Editing an antibody Fv against a mannose-6-phosphate isomerase domain protein

The target is mannose-6-phosphate isomerase type II C-terminal domain-containing protein: MEHEIKKETRPWGEFVQYVFNEKCTVKIITVKKGEELSLQSHENRDELWVAIDNDLKVELDGREIFPKREDIVFIPRKSKHRLSAPNKKGRILEVSFGDFDEKDEIRYEDKYGRK

The starting Fv, with its heavy chain (HC) and light chain (LC) each numbered sequentially: VH: QVQLTESGPGLVAPSQSLSITCTVSGFKLFVYEVHWVRQPPGKGLEWLVVIDFNGNKSYNSALKSRLSISKDNSKSQVFLKMNSLQTDDTAMYYCARGYGPDYWGQGTTLTVSS VL: DIELTQSPATLSVTPGDSVSLSCRASQSVWKFLHWYQQKSHESPRLLIKYATELESGIPSRFSGSGSGTDFTLSINSVETEDFGMYFCQQFWDVPYTFGGGTKLEIK

Structure prediction before any mutation:
């Protein structure tokens, strides 16, 4: 399923559309300075991350990405990803497309030993 | 519906520079990353570089000093440049979409020869 | 770099035979491995994604198995259009790497 993520310019300015008329779950994730989420993937959902703060680090399929505020990171289902805040506390807006299932998660690395 | 099409110079002399354009349709460069991969005649595939949706780049370290990549989201185009060409840079050059590429262009041949 | 070793280098078969192609990684790539088919003078075509998932539009005679370091592409009852090169590719870590390929040819 293709999502209608787009950026549009108008005479008054611009907007970025993250979701168009589809079910989703939206939350803000805050990561403490020096902390990280697990390296994980989701079998049945795509996600879109929008950086609220600078200085976040995103690992995506073995690559490191350092998004600036308002940058997006699109995370297709099954993609390996991790969010961290190596230098200071940071926040990301997470859009999870479709039905959200917290159990839909494969963890490859977890600093905190969770199962 | 998803299509990628490479266009390049075909024949280039040693020590010159290569510029190849990948034109995409059926998806947005604002959302998807594009990879470049090459294949010397009769040989295997070598991953070169990716440019992500925000314009960040990750290079094969063996070639990083000679490669640059850029894109123009509004034109749906990705540009690969390679400097200091040698005869062993002769290959088919492909652009491909995705996160572990799923859709590939038809490729464009580069021959580096006098 | 993660090295992928494919075997055999060449596999000569008659249409109707069933075959298995091997790809071995120098370290675990979990499920982050794709299989591609490349026919003469064509670009690679994705067959199997994430080690086991059949790509849309690919005939069901193709299947993938394995995880970690050992992967297999299977073709049940080879058809004449299946002859060509087969590559595995890992995308667990950069640089992304490809196996050397297996040539499937008519006997």
């Amino acid at each position: 399923m293709e999502h209608e993520i787009k950026k549009e310019t108008r005479p008054w300015g611009e907007f970025v559309q993250y979701v168009f008329n589809e079910k989703c779950t939206v939350k803000i994730i805050t990561v403490k300075k020096g902390e990280e989420l697990s390296l994980q993937s989701h079998e049945n959902r795509d996600e879109l991350w929008v950086a609220i703060d600078n200085d976040l680090k995103v690992e995506l399929d073995g690559r490191e990405i350092f998004p600036k505020r308002e940058d997006i990171v699109f995370i297709p289902r099954k993609s390996k990803h991790r969010l961290s805040a190596p230098n200071k506390k940071g926040r990301i807006l997470e859009v999870s497309f479709g039905d959200f299932d917290e159990k839909d998660e494969i963890r490859y690395e977890d600093k905190y030993g969770r199962k | 519906q998803v299509q990628l099409t490479e266009s390049g110079p075909g024949l280039v002399a040693p020590s010159q520079s290569l510029s190849i354009t990948c034109t995409v349709s059926g998806f947005k460069l604002f959302v998807y990353e594009v990879h470049w991969v090459r294949q010397p005649p009769g040989k295997g595939l070598e991953w070169l570089v990716v440019i992500d949706f925000n314009g960040n780049k990750s290079y094969n370290s063996a070639l990083k000093s000679r490669l640059s990549i850029s894109k123009d989201n509004s034109k749906s185009q990705v540009f690969l440049k390679m400097n200091s060409l040698q005869t062993d840079d002769t290959a088919m050059y492909y652009c491909a979409r995705g996160y572990g590429p799923d859709y590939w262009g038809q490729g464009t041949t580069l021959t580096v020869s006098s | 770099d993660i090295e992928l070793t494919q075997s055999p280098a060449t596999l000569s078969v008659t249409p109707g035979d069933s075959v298995s192609l091997s790809c071995r990684a120098s370290q675990s790539v979990w499920k982050f491995l794709h299989w591609y088919q490349q026919k003469s003078h064509e670009s690679p075509r994705l067959l199997i994604k994430y080690a086991t998932e059949l790509e849309s539009g690919i005939p069901s005679r193709f299947s993938g198995s394995g995880s970690g370091t050992d992967f297999t592409l299977s073709i049940n009852s080879v058809e004449t259009e299946d002859f060509g090169m087969y590559f595995c590719q890992q995308f667990w870590d950069v640089p992304y790497t490809f196996g050397g390929g297996t040539k499937l040819e008519i006997k």

All structures and outcomes here are computational predictions, and nothing has been measured experimentally.

Candidate 1. HC D52M with LC F32W ranks far lower than the starting design. HC D52 in CDR-H2 only grazes target I65, while LC F32 in CDR-L1 rests against target K80 and Y108. Tryptophan may be too bulky for that space, but the variant cannot be placed reliably on the target, and either edit could be responsible.

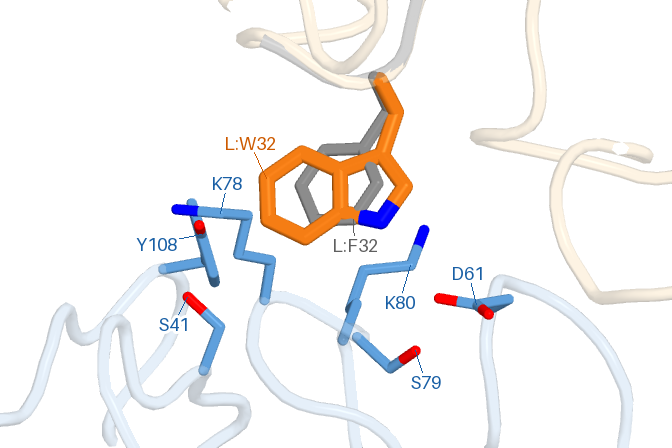
LC F32W overlaid on the earlier design's pose near target K80 and Y108, with the old side chain gray, the new one orange and target residues blue. The close-ups each come from a single predicted structure, whose polar contacts are dashed; the discussion ignores those that don't recur across predictions.

Candidate 2. Pairing HC E33W with LC F32W also ranks far lower. HC E33 in CDR-H1 forms a salt bridge with target R63, which a neutral indole cannot reproduce. No dependable pose emerges. Sharing LC F32W with the previous candidate makes that edit suspect, although it is not tested alone.

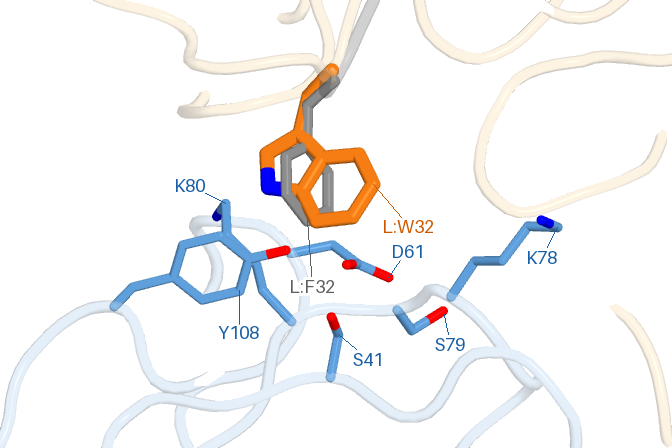
LC F32W among target D61, K78, K80 and Y108.

Candidate 3. HC F53Y with LC W30Y ranks lower than the start. HC F53 in CDR-H2 sits on a hydrophobic patch of target L60, I72 and V73, where an added hydroxyl could be costly to bury. LC W30 in CDR-L1 lies against target Y108. The variant's placement is too uncertain to show what either tyrosine does.

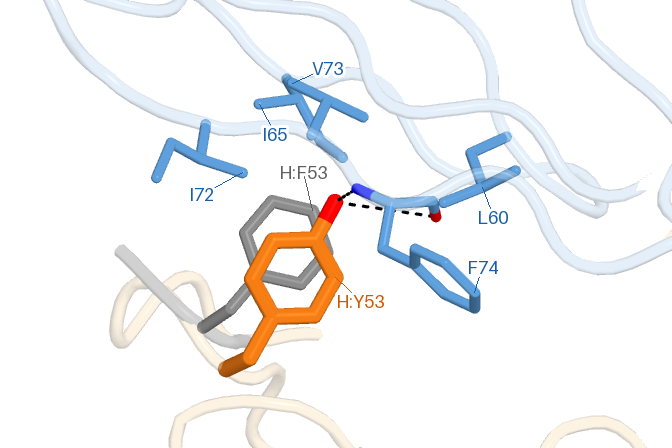
HC F53Y beside target L60, I72, V73 and F74.

Candidate 4. With HC N54K and LC D93F, the design ranks far lower. HC N54 in CDR-H2 touches target D71 and I72 and hydrogen-bonds to the I72 backbone, whereas LC D93 in CDR-L3 only brushes target G62 and K80. Lysine might seem a good partner for target D71, but it is probably too long to keep asparagine's backbone bond. There is no trustworthy pose to check this against.

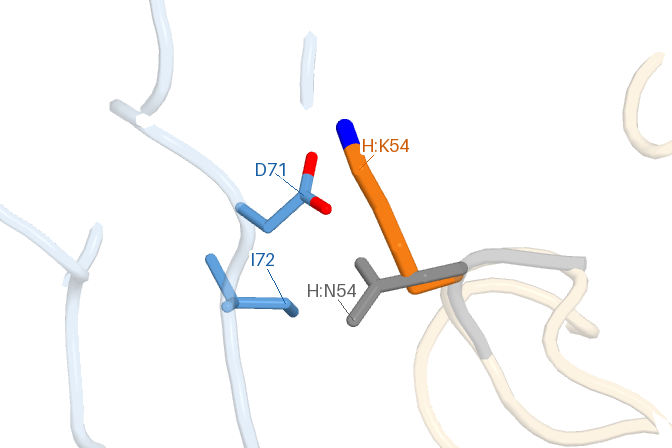
HC N54K overlaid on the earlier design's pose, with target D71 and I72.

Candidate 5. LC K31Q/F32H ranks higher and becomes the best design so far, so both CDR-L1 edits carry forward. LC Q31 gives up lysine's salt bridge with target E43. LC H32 stays against target K80 and trades packing on Y108 for hydrogen bonds to the target backbone at K78 and K80. A smaller ring with polar nitrogens plausibly suits these backbone groups, which phenylalanine cannot bond with. Elsewhere, LC E53 is no longer close to the like-charged target E43, and HC V31 and Y32 pick up target M1, though HC V31 leaves target F74. The gain cannot be assigned to one edit.

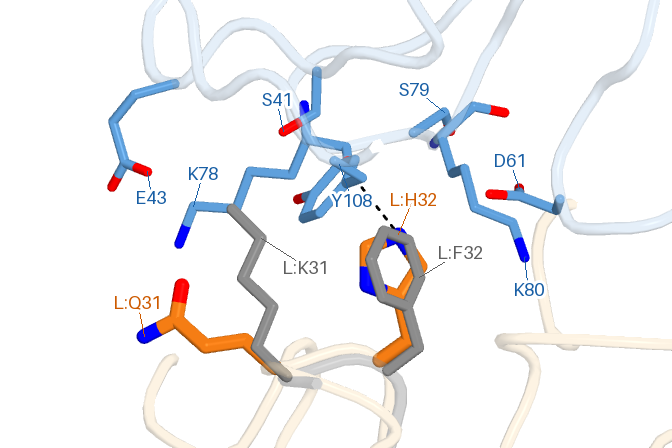
LC K31Q/F32H with target E43, K78, K80 and Y108.

Candidate 6. HC F30L plus LC E53R ranks lower than the best design so far. HC F30 in CDR-H1 lies on target K6 and K7 in that design, and leucine keeps only K7. LC E53 in CDR-L2 makes salt bridges with target R77 and K78, while arginine finds no lasting contact, as expected for a positive charge facing a basic loop. New hydrogen bonds from HC Y99 and LC H32 to target D61 apparently do not compensate.

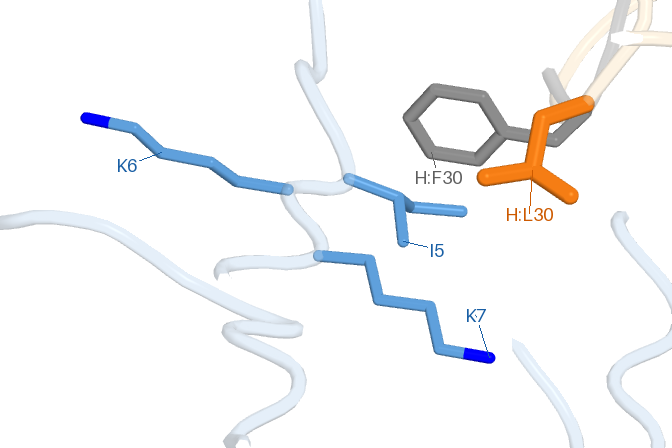
HC F30L next to target I5, K6 and K7.

Candidate 7. Combining HC F30T and LC V94H ranks far lower. Threonine removes the ring that covers target K6 and K7, and histidine puts a larger, polar group where LC V94 in CDR-L3 meets target G62. Lost packing and crowding are both plausible, but the binding geometry is unresolved.

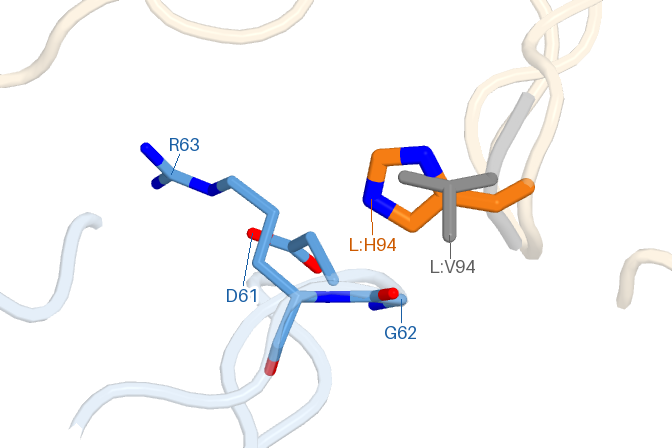
LC V94H beside target D61, G62 and R63.

Candidate 8. LC W30M/W92A ranks lower. LC M30 keeps the contact with target Y108 and adds K80. In CDR-L3, LC W92 covers both of those residues and bonds to target K80 through its own backbone, while alanine merely skims target D61 and G62. Losing the broad indole surface is the likelier cost, though the edits are not separated.

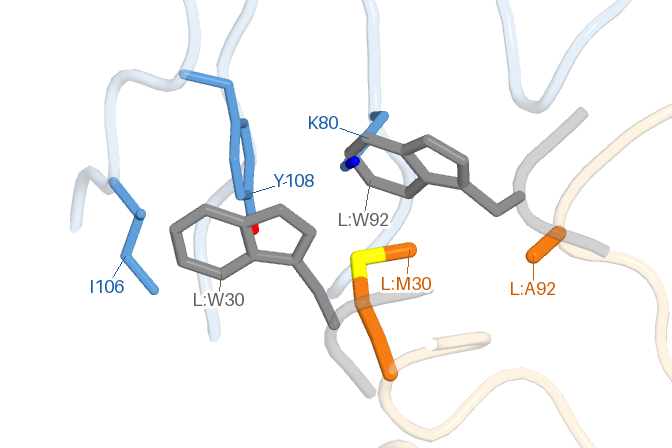
LC W30M/W92A with target K80, I106 and Y108.

Candidate 9. The design carrying HC F30Y and LC Y96W ranks lower. HC Y30 holds target K7 but loses K6. LC Y96 in CDR-L3 hydrogen-bonds to both the target D61 backbone and target R63. Tryptophan keeps the backbone bond and still leans on R63, but no longer bonds to it, which suggests that the tyrosine hydroxyl fits this spot better.

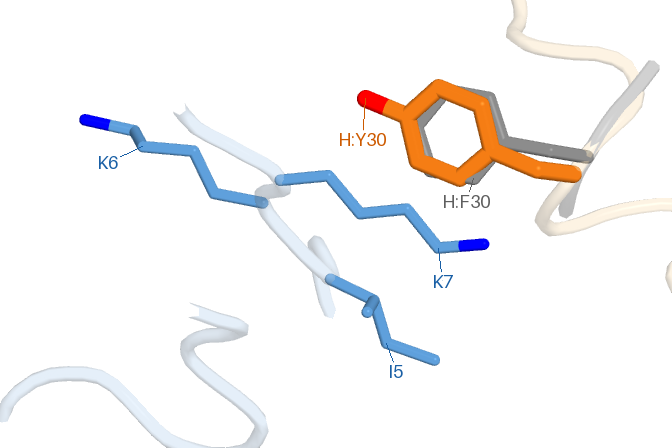
HC F30Y near target I5, K6 and K7.

Candidate 10. LC E53Q/Y96F ranks far lower. Both edits roughly preserve shape while removing a polar function. Glutamine lacks the charge that pairs with target R77 and K78, and phenylalanine lacks the hydroxyl that bonds to target D61 and R63. No reliable pose is available, but the result suggests that shape alone is insufficient at one or both sites.

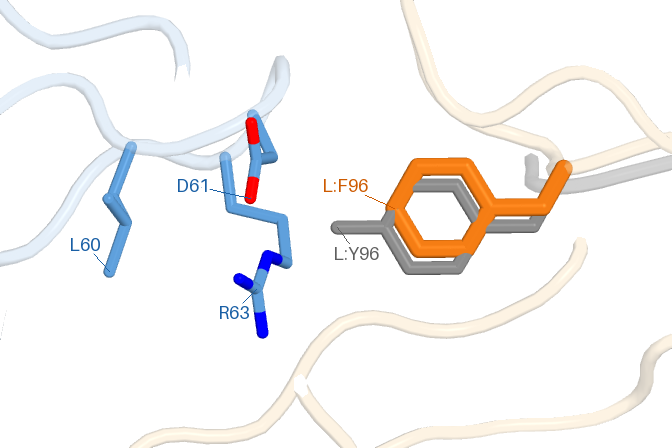
LC Y96F with target L60, D61 and R63.

Candidate 11. LC W30Y/F91N ranks higher, and both edits join the best design so far. LC Y30 lies against target Y108 as the tryptophan does, and LC position 91 in CDR-L3 hardly reaches target D61 before or after, so the local contacts do not explain the gain. Further away, HC R97 gains a salt bridge with target E2 and LC H32 a hydrogen bond to target Y108, while HC V31 and Y32 release target M1. The Fv may be settling a little differently. LC W30Y also appears in the lower-ranking candidate 3, so the accompanying edit or the background evidently matters.

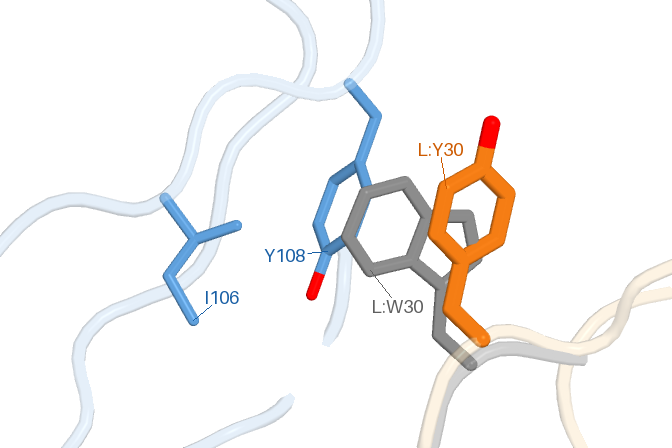
LC W30Y beside target I106 and Y108.

Candidate 12. HC F30Y/P101D ranks about level with the best design so far and is not kept. HC F30 now sits among target I5, K6, V16 and I72, whereas tyrosine touches K6 and K7 and bonds to the K7 backbone. This may be an even trade of hydrophobic packing for a polar contact. HC position 101 in CDR-H3 has no persistent target contact with either side chain.

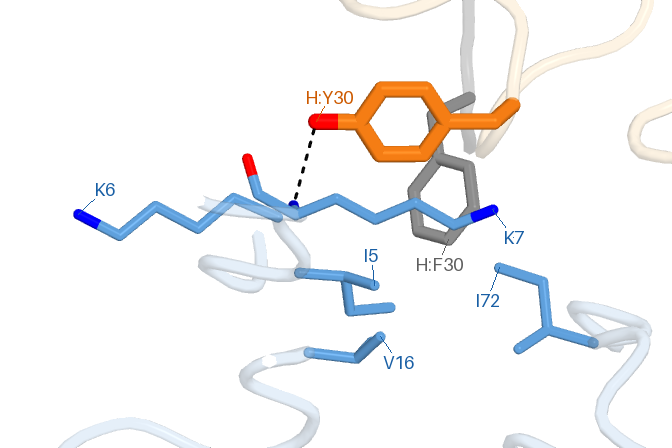
HC F30Y among target I5, K6, K7, V16 and I72.

Candidate 13. With HC N54D/S58D, the design ranks far lower. HC D54 loses the hydrogen bond to the target I72 backbone and brings a negative charge close to target D71. Aspartate has asparagine's shape but lacks its donor amide, so both effects probably hurt. HC D58, also in CDR-H2, rests on target R63 as serine does, without gaining a salt bridge.

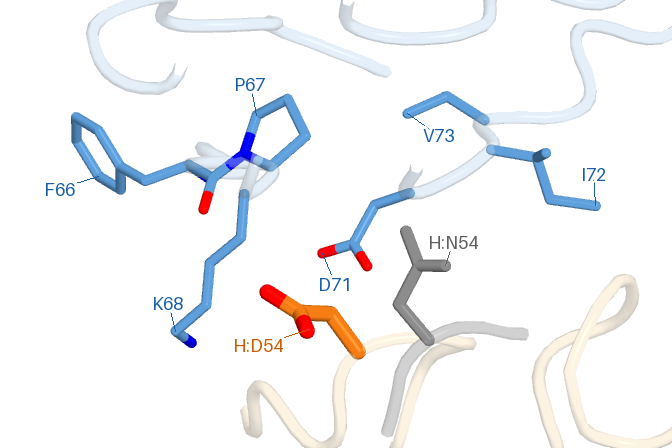
HC N54D near target K68, D71, I72 and V73.

Candidate 14. HC N56S with LC N91D leaves the ranking essentially unchanged, and neither edit carries forward. In CDR-H2, serine turns a glancing contact with target I65 into real packing, while LC D91 sets its charge near the acidic target D61. LC H32 switches its hydrogen bond from target Y108 to the K78 backbone. Small gains and losses may cancel.

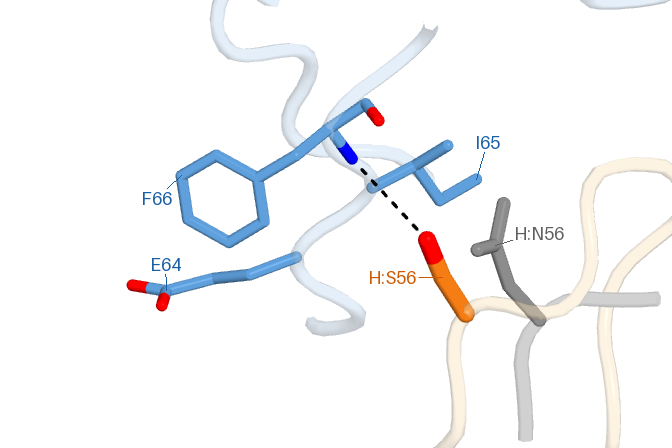
HC N56S with target E64, I65 and F66.

Candidate 15. HC V50N together with LC Y50I ranks lower. HC N50 in CDR-H2 keeps valine's contact with target R63 and adds a hydrogen bond, and LC I50 in CDR-L2 still meets target K78. HC Y99 gains contacts too, although HC F30 loses target I5. These changes do not clearly explain the drop.

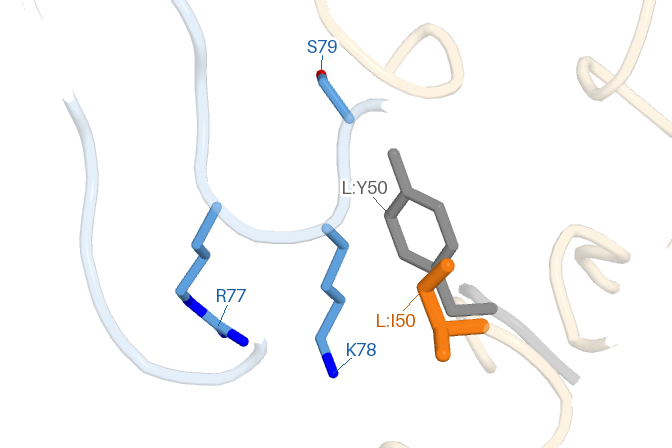
LC Y50I beside target R77, K78 and S79.

Candidate 16. The pair HC F30V and LC Y50R ranks far lower. Valine keeps none of phenylalanine's contacts with target I5, K6, V16 and I72, presumably because it is too short. HC V31 also loses target I5, and HC R97 its salt bridge with target E2. LC R50 still lies along target K78, but adds positive charge beside a basic loop.

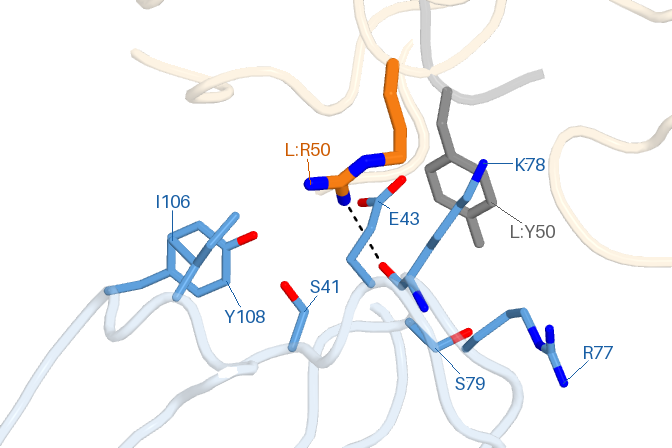
LC Y50R with target E43, R77, K78 and S79.

Candidate 17. HC Y99K with LC Y50R ranks far lower. HC Y99 in CDR-H3 covers target F74 and P76. Lysine keeps P76 and gains a salt bridge with target D61, but leaves F74 and approaches the positive target R63. LC R50 likewise meets a like charge in target K78, and HC F30 and V31 lose some packing. Repulsion and lost aromatic contact probably outweigh the new salt bridge.

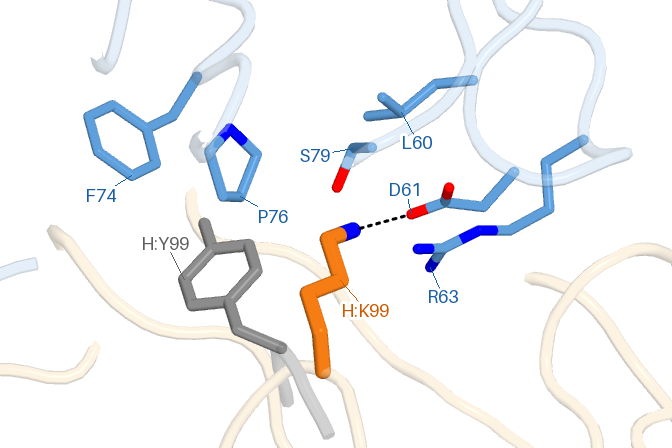
HC Y99K among target D61, R63, F74 and P76.

The best design overall is candidate 11, which carries LC W30Y/K31Q/F32H/F91N and an unchanged HC: VH: QVQLTESGPGLVAPSQSLSITCTVSGFKLFVYEVHWVRQPPGKGLEWLVVIDFNGNKSYNSALKSRLSISKDNSKSQVFLKMNSLQTDDTAMYYCARGYGPDYWGQGTTLTVSS VL: DIELTQSPATLSVTPGDSVSLSCRASQSVYQHLHWYQQKSHESPRLLIKYATELESGIPSRFSGSGSGTDFTLSINSVETEDFGMYFCQQNWDVPYTFGGGTKLEIK

It ranks far higher than the start, and its interface is predicted with moderate confidence.

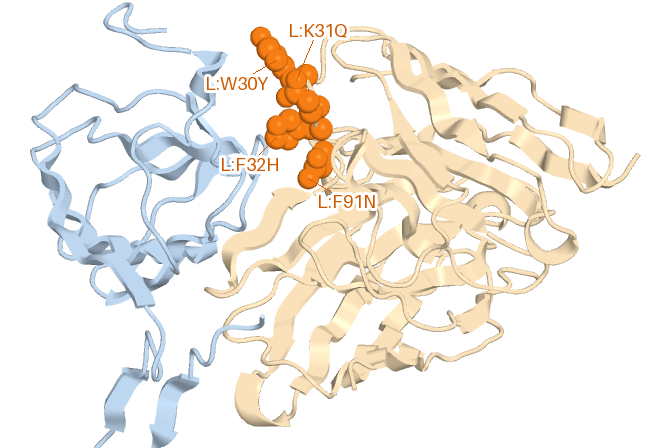
The whole final complex, with the target pale blue, the binder pale orange and side chains that differ from the start as orange spheres.

Because every candidate changes two residues, the preferences at single positions are inferences. On the target's hydrophobic surface, the predictions favor aromatic side chains: HC F30 on target I5, V16 and I72, HC F53 on target I72 through F74, and HC Y99 on target F74 and P76. Tyrosine appears tolerable at HC position 30 in one pairing, while every candidate with a smaller residue there ranks lower. Beside this patch, the neutral amide of HC N54 is favored for bonding to the target I72 backbone.

Around target D61 and R63, the predictions favor the acid of HC E33 and the hydroxyl of LC Y96, flanked by compact HC V50 and LC V94. Target R77 and K78 are matched by acidic LC E53 and aromatic LC Y50, and target E2 by basic HC R97. At target K80 and Y108, the favored arrangement is a large ring at LC W92, an aromatic at LC position 30 and a small polar ring at LC H32.

For predicted binding, the things to avoid are positive charge at LC positions 50 and 53 or HC position 99, either charge at HC position 54, tryptophan at LC position 32, and edits that strip away the aromatic packing or the LC Y96 hydroxyl.